Biochemist: A leucine on a target loop sits among side chains from the binder's sheet and helix. The target is a PPPDE domain-containing protein from a Planctomycetales bacterium: MSKVDIRRDPLGPIDYYVVICARESEPWGTGHTFVVWVQQDKQTGQIQSQGFGFYPEIEKVIIRLFTGDGAVRDESTKAASIKPSLLTHRLIVRVDRDQFENGLKVKDGWVGSGVDYHLLNRNCTHFGHAIMTAIQLNAPPPEFGERPATYLSRLMNLNLGRTDASNEQLPATFVNGRR

The starting design is a 69-residue minibinder: MIYVIIKQISSDTFDVYVKNADDDGPLYSKRFDLKDLQDALEEVKEVRDSDGINIRVFFFDENGDEIPQ

Computed backbone of the complex, before any changes:
């Protein structure tokens, strides 16, 4: 489990996290990158989380392999049901409120109609990268045709020197459990 | 380099995988019928031509034998 702290203004009653994840599908290996926003009240310990991913719209009379209209989808229920062995990578980024909200603003910008999906250059991993950039993580763009797990590994390695020096606990598991 | 790997499962059913040649696993996989496969192969031509992407197509029959392209 990789953790980084990039807060510029760490004060306030709420701990904020943006978590980028990679999962694999059953054995023939279709991967997916998704992002989870997590808030934890410092006094009560209560956790709120919501996950999102970017998918091609499945449509119509003509089937497409590479391209389509893109859609941001709520991953929270699907993320909660993922087998732990299929969640291959997770980078937990501790952020301040402004960084957290900038990530949500980028997600909202991808929600609109006319946001094109492309399997090789504008997919779920590019969605994750856009959010990582918005929160000011050191996040290079995905390489051409890069798999989710490969991108996550590269992103984690680039951020290894940014340790969480706090004694505060991160949420133990938010994807496989309800808090 | 992108590989499109087509494995025939039955007379009208195909598994299609898209992968980076350098990777062990696919970026995408889906099961198609013949009509959907024809549509997908037409898109391969479009992506090749308009985006300039190097794509190699491999086809395997029901027995797992490669059909030359």
């Amino acid at each position: 489990m990789s953790k980084v702290d990039i807060r510029r203004d760490p004060l306030g009653p709420i701990d904020y996290y943006v978590v980028i994840c990679a999962r694999e599908s059953e054995p023939w290996g279709t991967g997916h990158t998704f992002v989870v926003w997590v808030q934890q009240d410092k006094q009560t310990g209560q956790i709120q989380s919501q996950g999102f991913g970017f998918y091609p719209e499945i449509e119509k009379v003509i089937i497409r392999l590479f391209t389509g209209d893109g859609a941001v989808r709520d991953e929270s229920t699907k993320a909660a049901s993922i087998k732990p062995s299929l969640l291959t990578h997770r980078l937990i980024v501790r952020v301040d409120r402004d960084q957290f909200e900038n990530g949500l603003k980028v997600k909202d910008g991808w929600v609109g109609s006319g946001v094109d999906y492309h399997l090789l250059n504008r997919n779920c991993t590019h969605f994750g990268h856009a959010i990582m950039t918005a929160i000011q993580l050191n996040a290079p763009p995905p390489e051409f045709g890069e798999r989710p797990a490969t991108y996550l590994s590269r992103l984690m390695n680039l951020n290894l020197g940014r340790t969480d020096a706090s004694n505060e606990q991160l949420p133990a598991t938010f994807v496989n459990g309800r808090r | 380099m992108i590989y499109v790997i087509i494995k025939q499962i039955s007379s009208d059913t195909f598994d299609v995988y898209v992968k980076n040649a350098d990777d062990d696993g696919p970026l995408y996989s889906k099961r198609f019928d013949l009509k959907d496969l024809q549509d997908a192969l037409e898109e391969v031509k479009e992506v090749r031509d308009s985006d300039g992407i190097n794509i190699r197509v491999f086809f395997f029959d029901e027995n797992g034998d490669e059909i030359p392209q």

Structural biologist: That is the target's Leu65. All structures and binding effects here are computed, and none has been tested experimentally. Each mutant is compared with the reference, the best design so far.

Biochemist: Does the binder attach better after V18W+I55V?

Structural biologist: No, it is predicted to attach less well, with no reliable pose. Val18, on the second strand, packs against the target's Leu65, Phe66 and Leu119, where tryptophan may be too bulky. Ile55 only grazes Phe66.

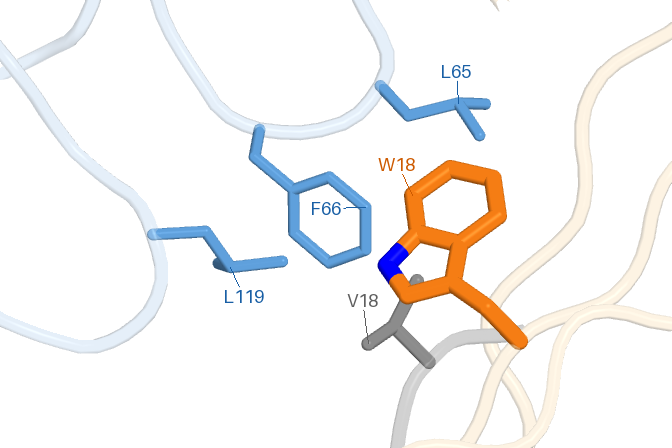
V18W near target Leu65, Phe66 and Leu119, with the old side chain gray, the new orange and target residues blue. The close-ups each come from a single predicted structure, whose polar contacts are dashed; a bond that most other predictions lack is treated as absent in the text.

Biochemist: Is the target bound less tightly after L27Y+Y28V?

Structural biologist: Yes, less tightly in the model, and the pose is uncertain. These third-strand residues normally share the target's Leu119, with Leu27 also reaching Gly145 and Arg147, and Tyr28 reaching Leu65. Either substitution could disturb that packing.

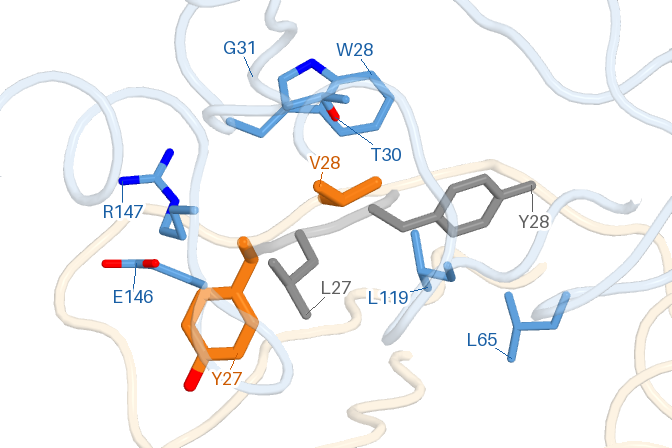
L27Y+Y28V overlaid on the earlier pose, near target Leu65, Leu119 and Arg147.

Biochemist: Does P26V+D51E strengthen binding?

Structural biologist: Yes, stronger binding is predicted, and this becomes the reference. On the helix, Glu51 keeps aspartate's hydrogen bond to the target's His118 and adds another to Asn121. Loop residue 26 loses its backbone bond to the target's Arg147. Glutamate's longer reach may help, but neither substitution is isolated.

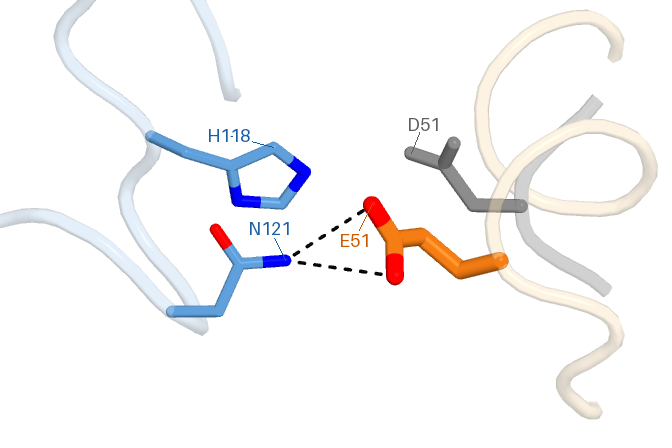
D51E beside target His118 and Asn121.

Biochemist: Does S29A+I55V improve attachment?

Structural biologist: Yes, it is expected to attach better, so both are kept. Ala29 gives up serine's hydrogen bonds to the target's Gly29, and Val55 has no steady target contact. The binder's Asp39 and Ile53 gain packing on the target's Ile62 and Leu120, respectively, so the benefit may be indirect.

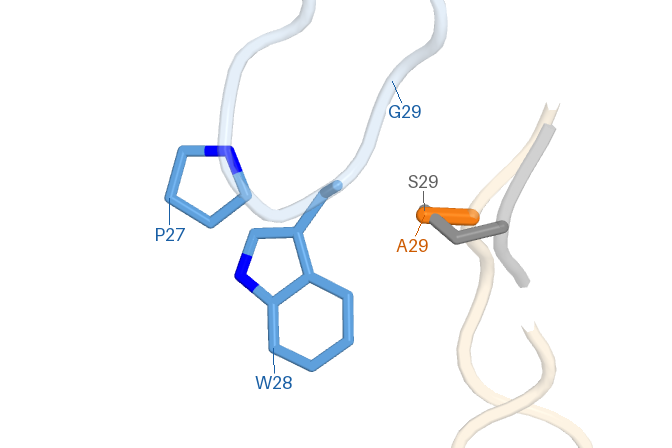
S29A near target Pro27, Trp28 and Gly29.

Biochemist: Does Y3H+Y17F loosen the grip?

Structural biologist: No, the predicted grip tightens, and both carry forward. Phe17 packs on the target's Trp28, which Tyr17 was no longer steadily touching, and the binder's Ala29 joins it. A less polar ring plausibly suits that indole. Position 3 stays off the interface, though it could still contribute.

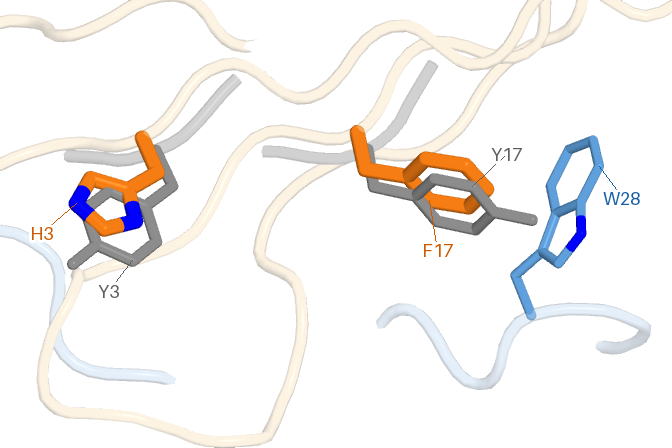
Y3H+Y17F, with target Trp28.

Biochemist: Is binding stronger with N20R+A40L?

Structural biologist: No, computed binding weakens greatly. Arg20 trades asparagine's hydrogen bond to the target's Gly145 backbone for one to Phe144. Leu40, on the helix, touches the target's Leu65 as alanine does, but the binder's Val4 and Val16 lose it, which suggests crowding.

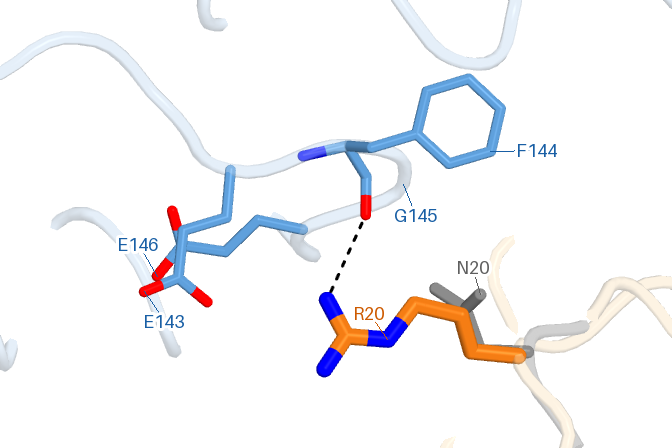
N20R beside target Phe144 and Gly145.

Biochemist: Does Y28E+K30R attach better?

Structural biologist: No, about as before in the prediction, so the reference stands. Glu28 keeps the target's Leu119 but loses Leu65, and Arg30, like lysine, only brushes the target. New hydrogen bonds from the binder's Lys35 and Asp39 to the target's backbone may compensate.

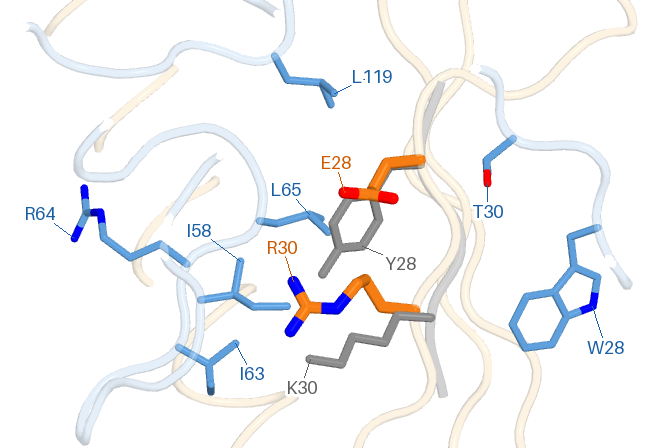
Y28E+K30R near target Ile63, Leu65 and Leu119.

Biochemist: Is the target held less tightly after D36L+I53V?

Structural biologist: Yes, far less tightly by prediction. Asp36, on the helix, packs against the target's Ile63, which leucine hardly reaches. Shortening loop residue 53 keeps the target's Phe144 but forfeits Leu120. Either loss could matter.

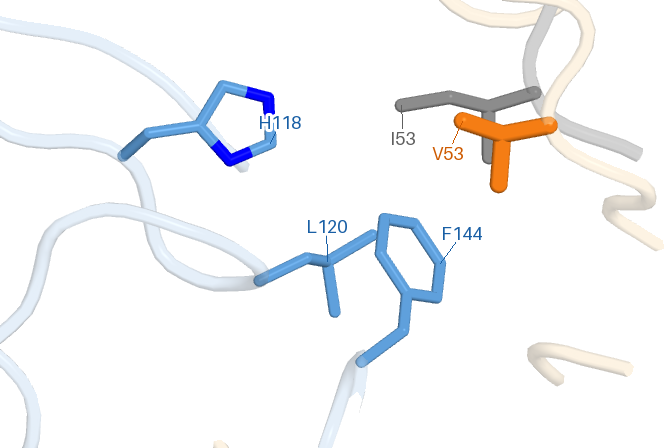
I53V near target His118, Leu120 and Phe144.

Biochemist: Does L27Y+F32L bring stronger binding?

Structural biologist: No, modelled binding is much weaker. Tyr27 adds packing on the target's Leu120 and a hydrogen bond to Gly145, but the smaller Leu32 retains Ile63 while losing Leu65. The binder's Tyr28 also leaves Leu119. The new contacts apparently cannot make up for the disruption.

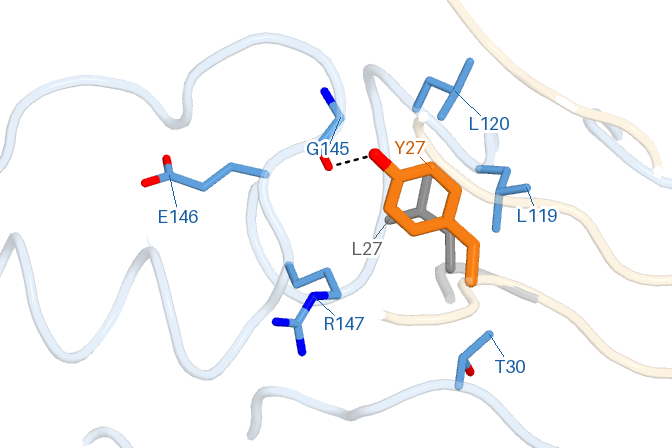
L27Y near target Leu119, Leu120 and Gly145.

Biochemist: Does going back with V55I improve attachment?

Structural biologist: No, it is predicted to attach far less well. Both side chains on this fourth strand only graze the target's Phe66, yet the binder's Ile2 loses Phe144 and its Ile53 loses Leu120, even as Glu51 gains contacts. The extra carbon may shift neighboring residues. Valine's advantage here also casts suspicion on Trp18 in the earlier pair.

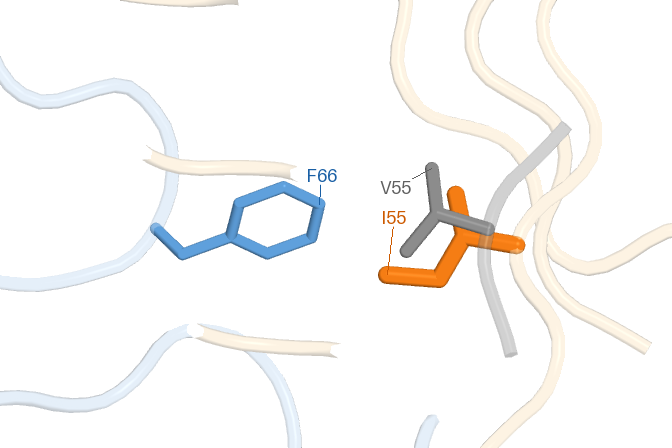
V55I beside target Phe66.

Biochemist: Does A40L+E51D loosen the hold?

Structural biologist: Yes, the expected hold is much looser, and no trustworthy pose emerges. In the reference, Ala40 meets the target's Leu65 and Glu51 bonds to His118. Aspartate makes that bond in the starting design, so I suspect the bulkier leucine more.

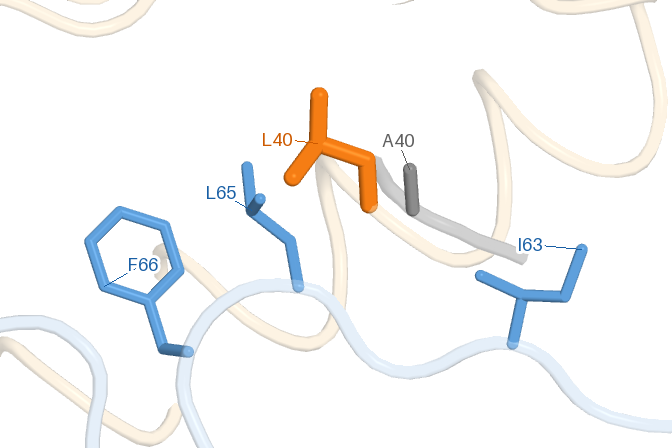
A40L near target Ile63, Leu65 and Phe66.

Biochemist: Does Y28F strengthen binding?

Structural biologist: No, predicted binding weakens. Phenylalanine packs on the target's Leu65 and Leu119 just as tyrosine does, so the contacts don't explain it. A polar tip may be useful here, which would fit glutamate being tolerated alongside Arg30.

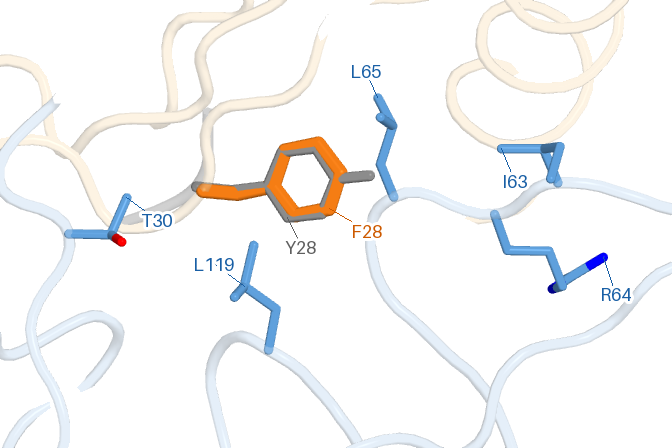
Y28F near target Leu65 and Leu119.

Biochemist: Does the binder attach better with I2N+E43M?

Structural biologist: No, far less well in the model, with its placement unresolved. Ile2 normally packs on the target's Phe66, Leu120 and Phe144, a greasy patch ill suited to asparagine. Glu43, on the helix, forms a salt bridge with the target's Arg64 and hydrogen bonds to the backbone from Leu65 to Thr67. Methionine cannot replace that network.

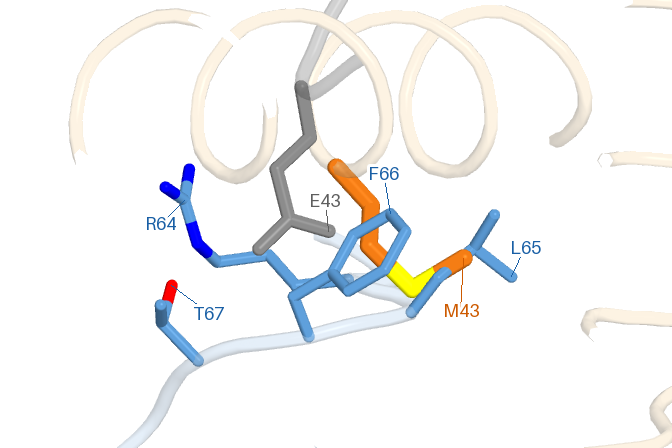
E43M overlaid on the earlier pose, beside target Arg64 through Thr67.

Biochemist: Is binding less tight after D36L+E43Q?

Structural biologist: Yes, it is computed to be much less tight. Gln43 retains hydrogen bonds to the target's loop but, being neutral, loses the Arg64 salt bridge. Leu36 still touches the target's Ile63. The missing charge is a plausible cause, though Leu36 may share the blame.

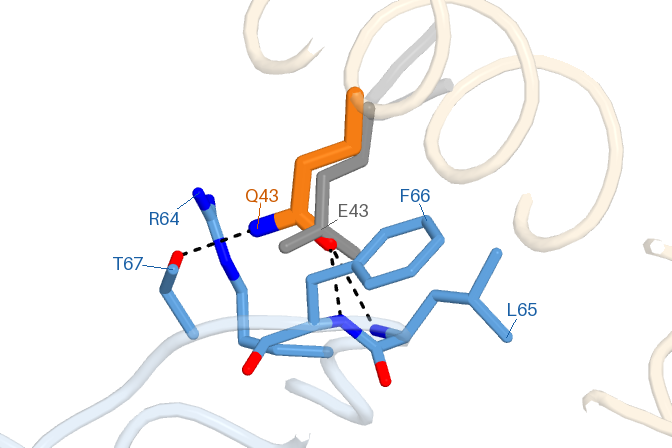
E43Q beside target Arg64 through Thr67.

Biochemist: Does D36V give stronger binding?

Structural biologist: No, weaker binding is expected. Valine keeps the contact with the target's Ile63, but the binder's Val16 and Val18 lose Leu65. As with leucine, a hydrophobic replacement for Asp36 may alter how the helix sits.

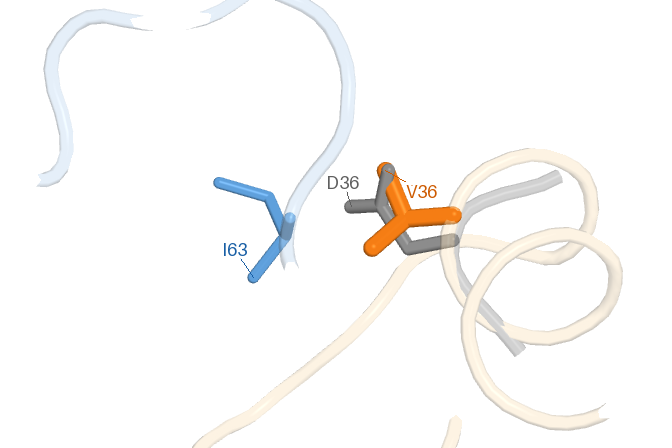
D36V beside target Ile63.

Biochemist: Does N20R alone improve attachment?

Structural biologist: Yes, the model has it attaching better, and it becomes the reference. From the second strand, arginine hydrogen-bonds to the target's Phe144 backbone and lays its long side chain against Gly145, where asparagine offers only a hydrogen bond. That points to A40L as the problem when they are paired.

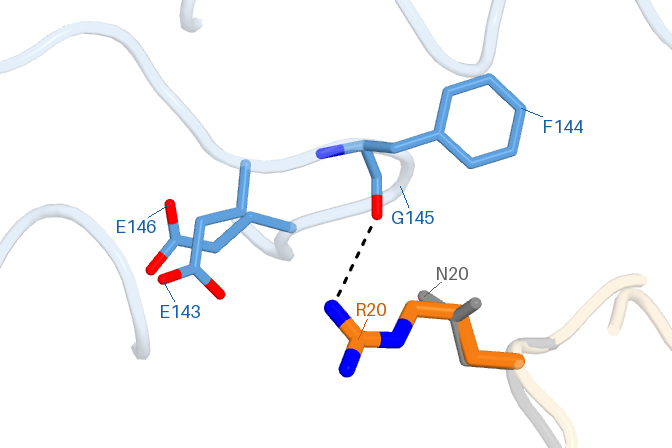
N20R beside target Glu143 through Glu146.

Biochemist: Does K30P+F32W loosen the grip?

Structural biologist: Yes, the predicted grip is far looser, and the pose is doubtful. Lys30 scarcely touches the target, but proline removes a backbone NH and may distort the third strand. Tryptophan could also overfill Phe32's place against the target's Ile63 and Leu65.

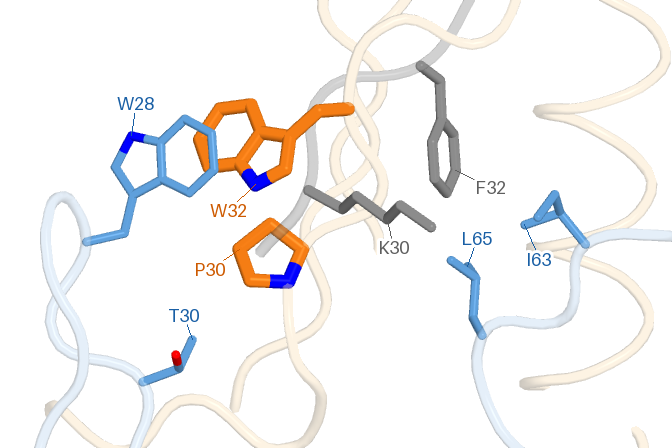
K30P+F32W overlaid on the earlier pose, near target Trp28, Ile63 and Leu65.

Biochemist: Does E43F+E51K strengthen binding?

Structural biologist: No, computed binding falls sharply, without a dependable pose. Phenylalanine cannot reproduce Glu43's polar bonds to the target's loop, and lysine reverses the charge facing its His118. Both polar anchors change together, so their shares are unclear.

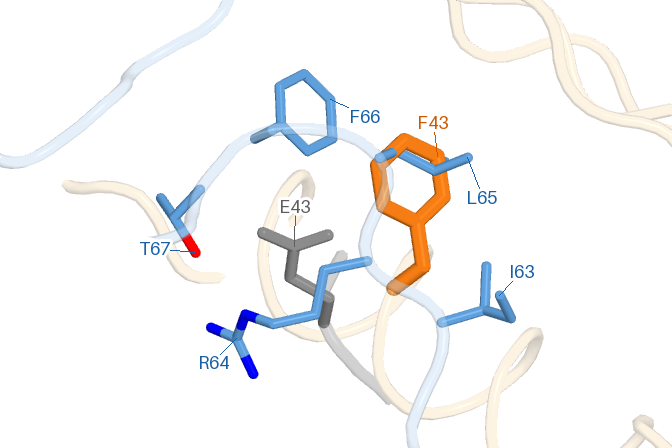
E43F near target Ile63 through Thr67.

Biochemist: Which design is best overall?

Structural biologist: The one carrying Y3H+Y17F+N20R+P26V+S29A+D51E+I55V. It is predicted to bind far better than the start, with a confidently modelled interface: MIHVIIKQISSDTFDVFVKRADDDGVLYAKRFDLKDLQDALEEVKEVRDSEGINVRVFFFDENGDEIPQ

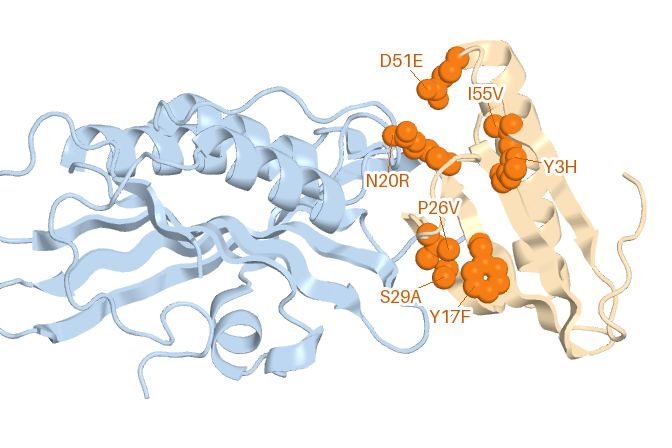
The final complex, with the target pale blue, the binder pale orange and side chains that differ from the start as orange spheres.

Biochemist: What does this target want from a binder?

Structural biologist: The predictions favor closely fitted hydrophobic packing around the target's Leu65, Phe66 and Leu119, supplied by the binder's Val18, Leu27, Tyr28, Phe32 and a small Ala40. The binder's Ile2 and Ile53 cover the target's Leu120 and Phe144, while Phe17 meets Trp28, and valine suits position 55.

Among the binder's polar residues, they favor Glu43 against the target's Arg64 and loop backbone, Glu51 at His118, Arg20 at the Phe144 backbone and Asp36 beside Ile63. They disfavor hydrophobic replacements at 36 and dropping the hydroxyl of Tyr28. Extra bulk at 18 or 40, resizing Phe32 and removing the charge at 43 also look best avoided, though that evidence comes from paired substitutions.